Biochemist: The target is an HTH merR-type domain-containing protein from Hyphomicrobiales.

Its sequence: MDANTFDALGSSAIPGRSYAAEDVYTIGDLAREFGVTLRALRFYEDKGLLSPRREGLARLYSPSDRERLTVILKGKRLGFTLAEIRALVAAHEGHGGRDLALTRERCMTQLSQLERQRADIDAAIAELRDTADRLAAAA

The starting antibody Fv, numbered sequentially along each chain: VH: EVQLVQSGAEVKKPGSSVKVSCKASGYTFTNSFMHWVRQAPGQGLEWIGEIDPEDGKTNYNQKFKDRATLTVDKSTSTAYMELSSLRSEDTAVYYCARTSTPDDPLYGFDIWGQGTLVTVSS VL: DIQMTQSPSSVSASVGDRVTITCKASQGINNKHAWYQQKPGKSPKLLIYAAGNLQSGVPSRFSDSGSGTDFTLTISSLQPEDFATYFCQQYFDDRLTFGGGTKVEIK

A model of the two together, with the target as the first chain:
Amino acid sequence: MDANTFDALGSSAIPGRSYAAEDVYTIGDLAREFGVTLRALRFYEDKGLLSPRREGLARLYSPSDRERLTVILKGKRLGFTLAEIRALVAAHEGHGGRDLALTRERCMTQLSQLERQRADIDAAIAELRDTADRLAAAA
Amino acid sequence: EVQLVQSGAEVKKPGSSVKVSCKASGYTFTNSFMHWVRQAPGQGLEWIGEIDPEDGKTNYNQKFKDRATLTVDKSTSTAYMELSSLRSEDTAVYYCARTSTPDDPLYGFDIWGQGTLVTVSS
Amino acid sequence: DIQMTQSPSSVSASVGDRVTITCKASQGINNKHAWYQQKPGKSPKLLIYAAGNLQSGVPSRFSDSGSGTDFTLTISSLQPEDFATYFCQQYFDDRLTFGGGTKVEIK
């Protein structure tokens, strides 16, 4: 590890981060970048979705690990469970999971599920509107 | 209805152990983490640890890691907290509380057990 | 561990008063905090989670604000049922911590 990777304040001020190809991220680096908790990152390691290298007490994440985290968070935004994400990422063999391994069928199934959830929310909103109108009229 | 129902109060002698149970109902037990929190008389809340009921993996407050053991029984949807080598300072109300998984952005202890008083006296 | 320093330790107030309780984290917690209410002899009750989200059934007079390391719970108009002890909590770190508590009592 060269001197540039030890200088957290100086490194953050260096434009482009043009240093050697030994980019590593700490757990704090990823938590800050992606707006997740340290607990969440540990949980992903426990579930086999991230595999940081250990140096003493430190967890060191590679650029491939960072890309894997991006894919995990995309899967969560699309409403997949962690078990589903693990399976979809595992289908991308040997390359750290650059994206979810979705088929058209799987996409359409998930889309249908999300549309159903939206319809339920719309119905709840309509019910509350009707209730509020009724209460205002009774006043 | 989501409920956490804990075992009854215990009176223990110093040096012994206690095992408190927490039976969950009204939700899928393995979809949430179970936590244990204690409160000594007149004091604040102290986190003991957590367990993932899916695989039994635990994470402890460093203060308790040598004396506390968290387990679950998935067949009965019950979590357990055992505390060994009891001292008078362990006299407290012990709570179980559930939350979502650690990666859920909407995180909080939304359901608590009623509490179990453990009194340690000679 | 991330320390949560809560102040004041107690507040004497009257019904209708605006009450503020502060909580300071020893380092940034990215708004990963919650607030709990506890009445004597009862379990804690979640008030606010994930910074600014009121738990179901919690009156709108409760709110929170702040970022970074400093967070404030506000009760805009104190009601008789609000006399209780309030705790902040962080869930950013692997090891969860609570603030020391603030007892809100009748003046």

Structural biologist: Every structure and outcome here comes from prediction, and none from a measurement of binding.

Biochemist: The first round is light-chain Lys32Phe, in CDR-L1, where the lysine rests against the target's Thr37. What happens?

Structural biologist: It brings a predicted gain and becomes the incumbent, the design that further substitutions build on. The phenylalanine spans target loop residues Gly35, Val36 and Thr37, and that broader coverage probably helps in this background. Elsewhere, heavy-chain Tyr107 settles against target Arg39 and light-chain Asp93 against target Leu38, while heavy-chain Asp103 loses its hydrogen bond to target Tyr44.

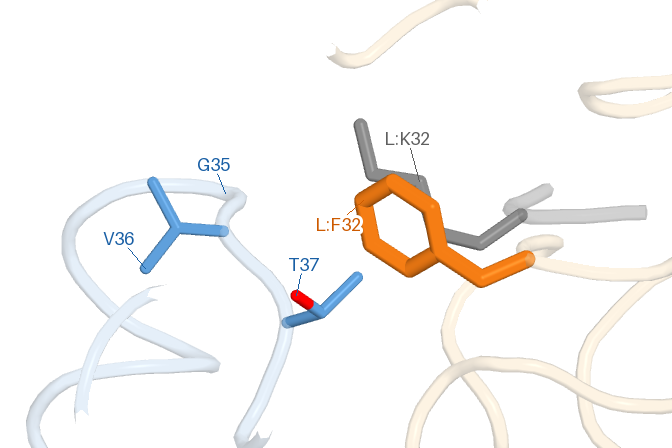
Light-chain Lys32Phe, with the old side chain gray, the new one orange, and target Gly35, Val36 and Thr37 blue. Dashes in these pictures mark polar contacts in a single prediction; the text follows the consensus of the predictions, so the two can differ.

Biochemist: Next come heavy-chain Pro102Asn and Asp103Ile, in CDR-H3. The proline touches target Arg39 and Phe43. The aspartate touches target Phe43 and Tyr44 and forms a salt bridge with Lys76.

Structural biologist: The pair gives a large predicted loss. No reliable binding arrangement emerges, so I cannot describe new contacts. Removing both a rigid ring and a charge may unsettle the loop, but the two effects cannot be separated.

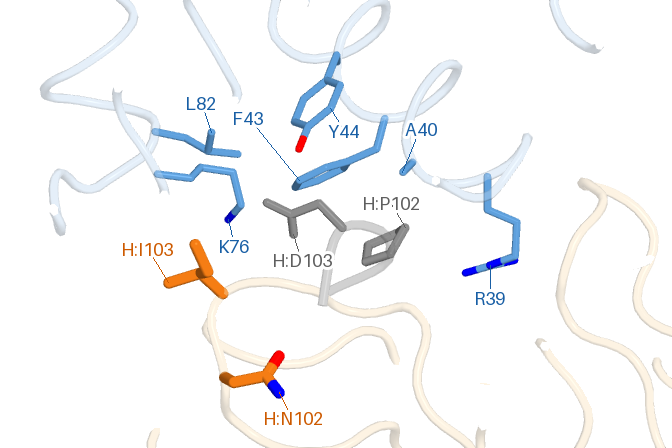
Heavy-chain Pro102Asn and Asp103Ile laid onto the earlier pose, with target Arg39, Ala40, Phe43, Tyr44, Lys76 and Leu82.

Biochemist: What about changing only that aspartate, with heavy-chain Asp103Tyr?

Structural biologist: That is a predicted loss. The tyrosine reaches target Tyr44, Lys76, Thr81, Leu82 and Ile85, hydrogen-bonds to the backbone of Phe80, and bonds to Lys76 through its own backbone. But the salt bridge disappears, and heavy-chain Tyr107 lets go of target Arg39. Touching more surface apparently does not repay those interactions.

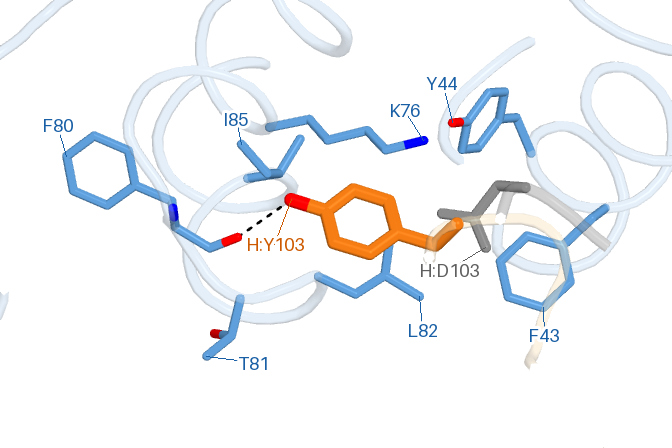
Heavy-chain Asp103Tyr with target Phe43, Tyr44, Lys76, Phe80, Thr81, Leu82 and Ile85.

Biochemist: Now heavy-chain Asp103Trp, at the same site beside target Lys76, comes with light-chain Phe92Ile. That CDR-L3 phenylalanine lies against target Ala31, Thr37 and Leu38, and its backbone hydrogen-bonds to those of Leu38 and Arg39.

Structural biologist: The predicted loss is large, and the antibody cannot be placed with confidence. Both CDR3 loops may lose their hold, though neither substitution can be blamed individually.

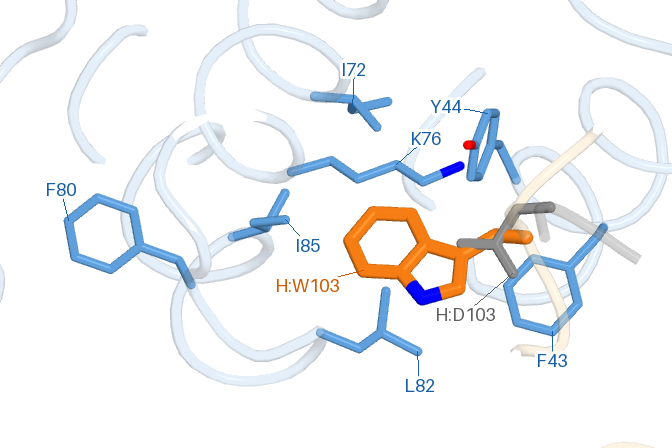
Heavy-chain Asp103Trp with target Phe43, Tyr44, Ile72, Lys76, Phe80, Leu82 and Ile85.

Biochemist: And light-chain Phe92Val alone, replacing the same ring beside target Thr37 and Leu38?

Structural biologist: Again a large predicted loss, with no trustworthy pose. Valine is hydrophobic, but short and branched close to the backbone. It probably cannot fill the ring's space, and may also disturb the backbone pairing.

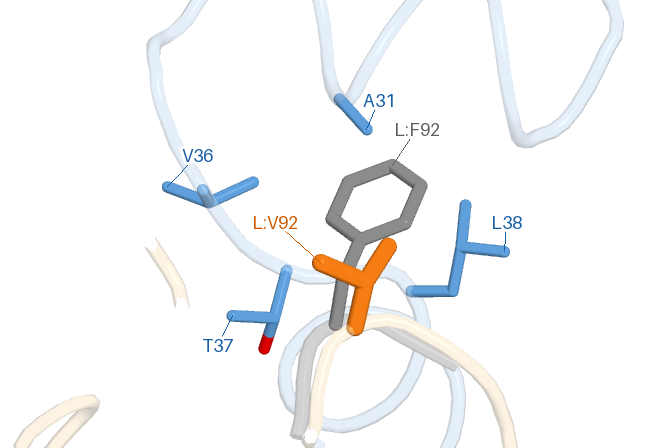
Light-chain Phe92Val laid onto the earlier pose, with target Ala31, Val36, Thr37 and Leu38.

Biochemist: The next round combines heavy-chain Asn31Asp and Pro102Ala. The asparagine, in CDR-H1, has no consistent target contact, while the proline sits on target Arg39 and Phe43.

Structural biologist: A large predicted loss follows, so the incumbent stays. The modelled complex is too uncertain to read. I suspect the missing proline, since it touches the target, but this pair does not isolate it.

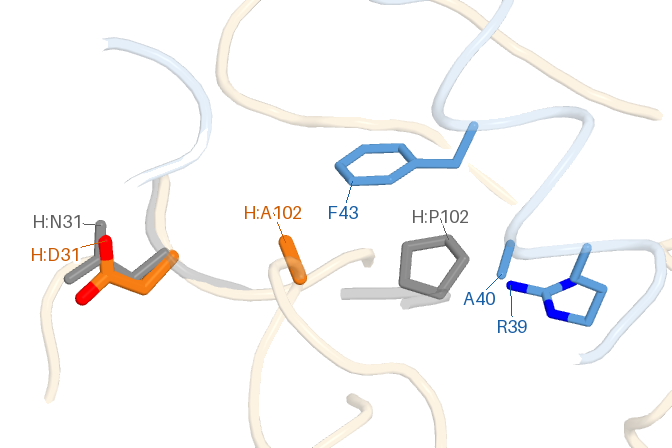
Heavy-chain Asn31Asp and Pro102Ala laid onto the earlier pose, with target Arg39, Ala40 and Phe43.

Biochemist: What of heavy-chain Ser100Pro with Leu106Lys? Both are in CDR-H3, and neither original residue steadily touches the target.

Structural biologist: Together they yield a predicted gain, and both are carried forward. The new residues make no lasting contact either. However, heavy-chain Asp103 recovers its hydrogen bond to target Tyr44, and the backbone of light-chain Asp94 bonds to target Arg39. The packing that heavy-chain Tyr107 and light-chain Asp93 picked up in the first round lapses. Proline might stiffen the loop, or lysine might suit an exposed position, but either explanation is an inference.

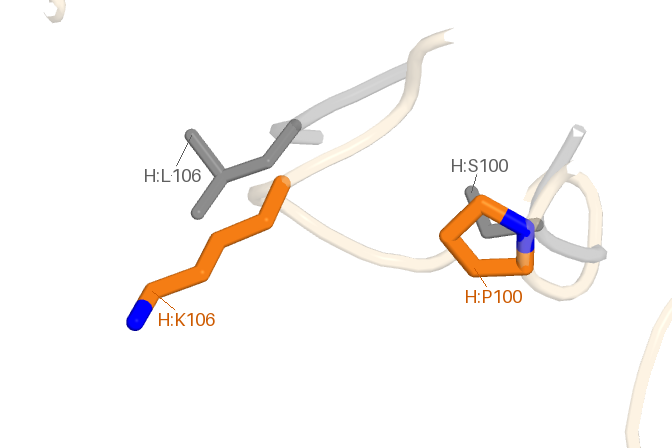
Heavy-chain Ser100Pro and Leu106Lys, with no target residue near enough to draw.

Biochemist: Heavy-chain Thr101 leans on target Phe43. How does Thr101Tyr fare?

Structural biologist: The prediction is essentially unchanged, and threonine stays. Tyrosine meets the same Phe43 and finds no other partner, so the extra bulk seems to add little.

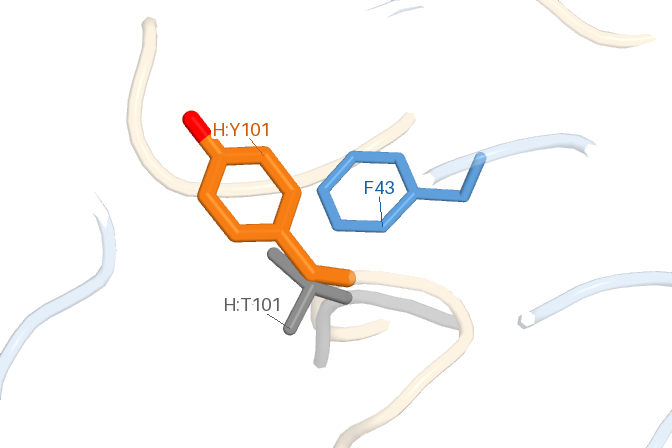
Heavy-chain Thr101Tyr beside target Phe43.

Biochemist: Then heavy-chain Pro102Leu, by itself, at the contact with target Arg39 and Phe43?

Structural biologist: It produces a large predicted loss. Leucine keeps only Phe43, and the interface shifts. Heavy-chain Glu54, Thr101 and Tyr107 lose their links to target Lys47, Phe43 and Arg39, respectively. New contacts with target Ala31, Thr37 and Leu38 do not compensate. Proline's shape and backbone constraint probably matter more than hydrophobicity alone.

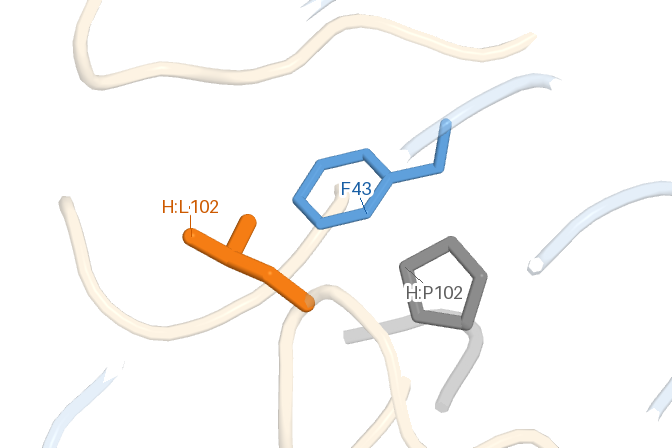
Heavy-chain Pro102Leu beside target Phe43, with the old binder laid onto the new pose.

Biochemist: In CDR-L3, light-chain Tyr91 rests on target Thr37. What does Tyr91Asn do?

Structural biologist: It comes out about level and is not kept. Asparagine only grazes target Thr37 and Arg39, and the hydrogen bonds to Arg39 from heavy-chain Tyr107 and light-chain Asp94 disappear. The contacts do not explain why this is tolerated.

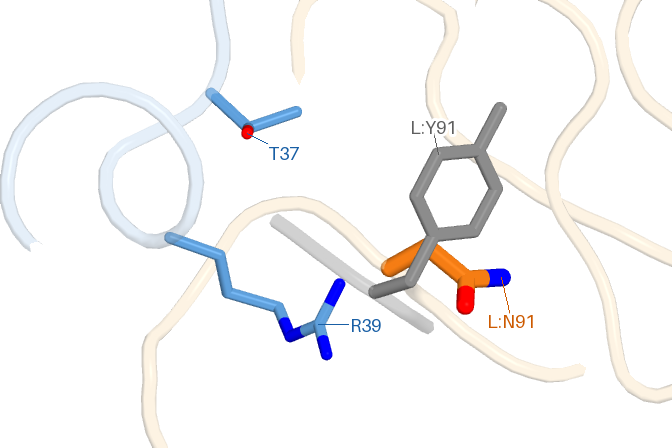
Light-chain Tyr91Asn with target Thr37 and Arg39.

Biochemist: Heavy-chain Pro102Asp puts a charge where the proline meets target Arg39 and Phe43. What follows?

Structural biologist: A large predicted loss. The aspartate forms a salt bridge with target Lys76 but abandons both of proline's partners. Heavy-chain Lys57 and Tyr107 and light-chain Tyr91 also lose contacts, although light-chain Asn30 gains a hydrogen bond to the backbone of target Ala31. As with leucine, the likely cost is the loop geometry that proline supports.

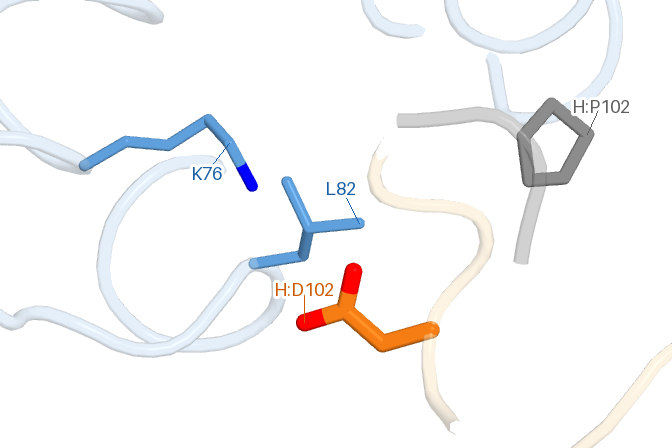
Heavy-chain Pro102Asp with target Lys76 and Leu82, the old binder laid onto the new pose.

Biochemist: How about light-chain Phe92Tyr, at the ring lying against target Ala31, Thr37 and Leu38?

Structural biologist: Neither gain nor loss is predicted, so phenylalanine remains. Tyrosine preserves that packing and the backbone hydrogen bonds to target Leu38 and Arg39. Set beside valine, this suggests that the aromatic ring matters and the hydroxyl is simply accommodated.

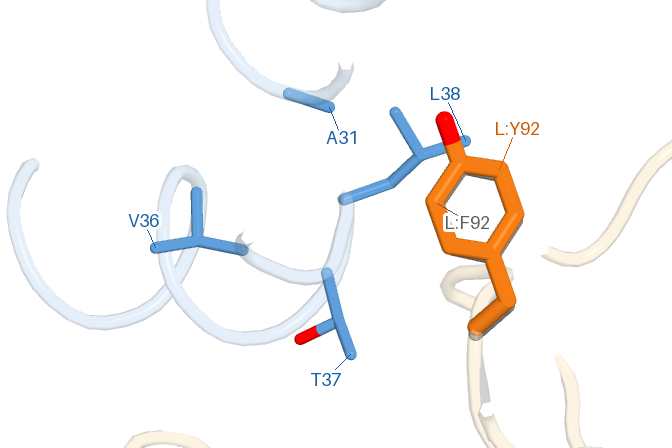
Light-chain Phe92Tyr with target Ala31, Val36, Thr37 and Leu38.

Biochemist: Light-chain Arg95Pro changes a CDR-L3 residue with no persistent target contact. What is the result?

Structural biologist: A predicted gain makes this the incumbent. The proline has no steady contact itself, but its neighbours adjust. Light-chain Asp93 returns to target Leu38. Light-chain Asp94 gains packing and a salt bridge with target Arg39, giving up its backbone bond there and its packing against Arg42. The proline plausibly holds these acidic residues in a more useful orientation.

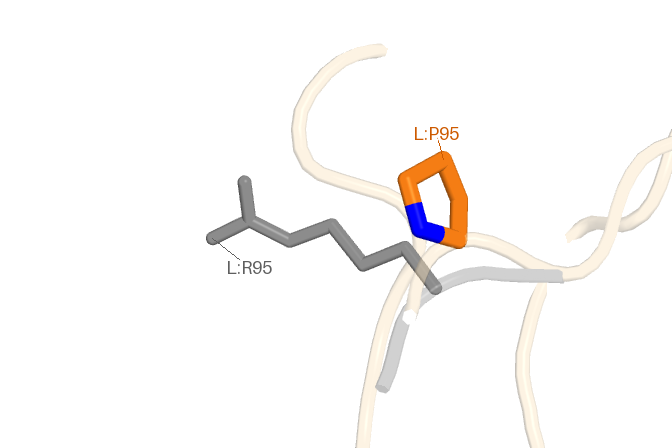
Light-chain Arg95Pro, with no target residue close enough to show.

Biochemist: Light-chain Phe32Lys restores the starting residue where the ring covers target Gly35, Val36 and Thr37. How does it compare?

Structural biologist: It is roughly a tie in the predictions, and the incumbent keeps phenylalanine. Lysine now lies along target Val36 and Thr37 and hydrogen-bonds to the backbone of Gly35, while light-chain Asn30 bonds to the backbone of target Ala31. Either side chain can cover the loop here, so the ring's earlier advantage seems to depend on the surrounding sequence.

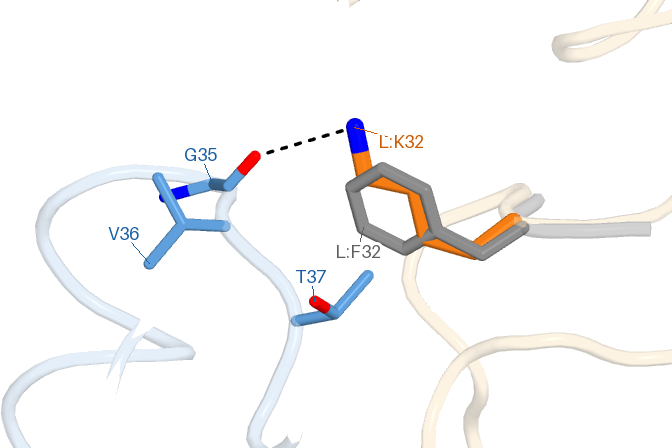
Light-chain Phe32Lys with target Gly35, Val36 and Thr37.

Biochemist: Which design ranks highest overall?

Structural biologist: The one carrying heavy-chain Ser100Pro and Leu106Lys with light-chain Lys32Phe and Arg95Pro. It shows a large predicted gain over the start, with a confidently modelled interface.

Its sequence: VH: EVQLVQSGAEVKKPGSSVKVSCKASGYTFTNSFMHWVRQAPGQGLEWIGEIDPEDGKTNYNQKFKDRATLTVDKSTSTAYMELSSLRSEDTAVYYCARTPTPDDPKYGFDIWGQGTLVTVSS VL: DIQMTQSPSSVSASVGDRVTITCKASQGINNFHAWYQQKPGKSPKLLIYAAGNLQSGVPSRFSDSGSGTDFTLTISSLQPEDFATYFCQQYFDDPLTFGGGTKVEIK

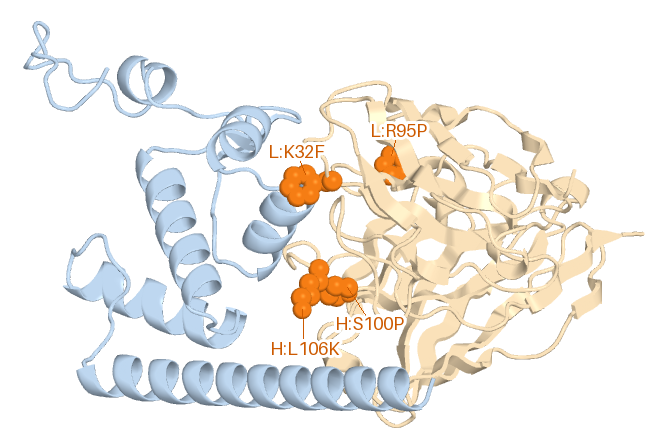
The whole final complex, with the target pale blue, the binder pale orange, and side chains that differ from the start as orange spheres.

Biochemist: So what does this target want from a binder?

Structural biologist: The predictions favor acidic side chains facing the basic residues on its helices. Heavy-chain Glu50 and light-chain Asp93 and Asp94 meet the target's Arg39 and Arg42 patch, and heavy-chain Asp52, Glu54 and Asp55 meet its Lys47, though no round varies these. Heavy-chain Asp103 pairs with target Lys76 and is preferred over tyrosine.

They also favor proline at heavy-chain 102, against target Arg39 and Phe43, and an aromatic ring at light-chain 92, where the two backbones pair. Light-chain 32 should cover the target loop from Gly35 to Thr37, while heavy-chain 101 and light-chain 91 appear more forgiving. Just outside the contacts, light-chain Pro95 helps, as does heavy-chain Pro100 together with Lys106. Avoid replacing heavy-chain Pro102, shrinking light-chain Phe92, or trading the charge of heavy-chain Asp103 for bulk.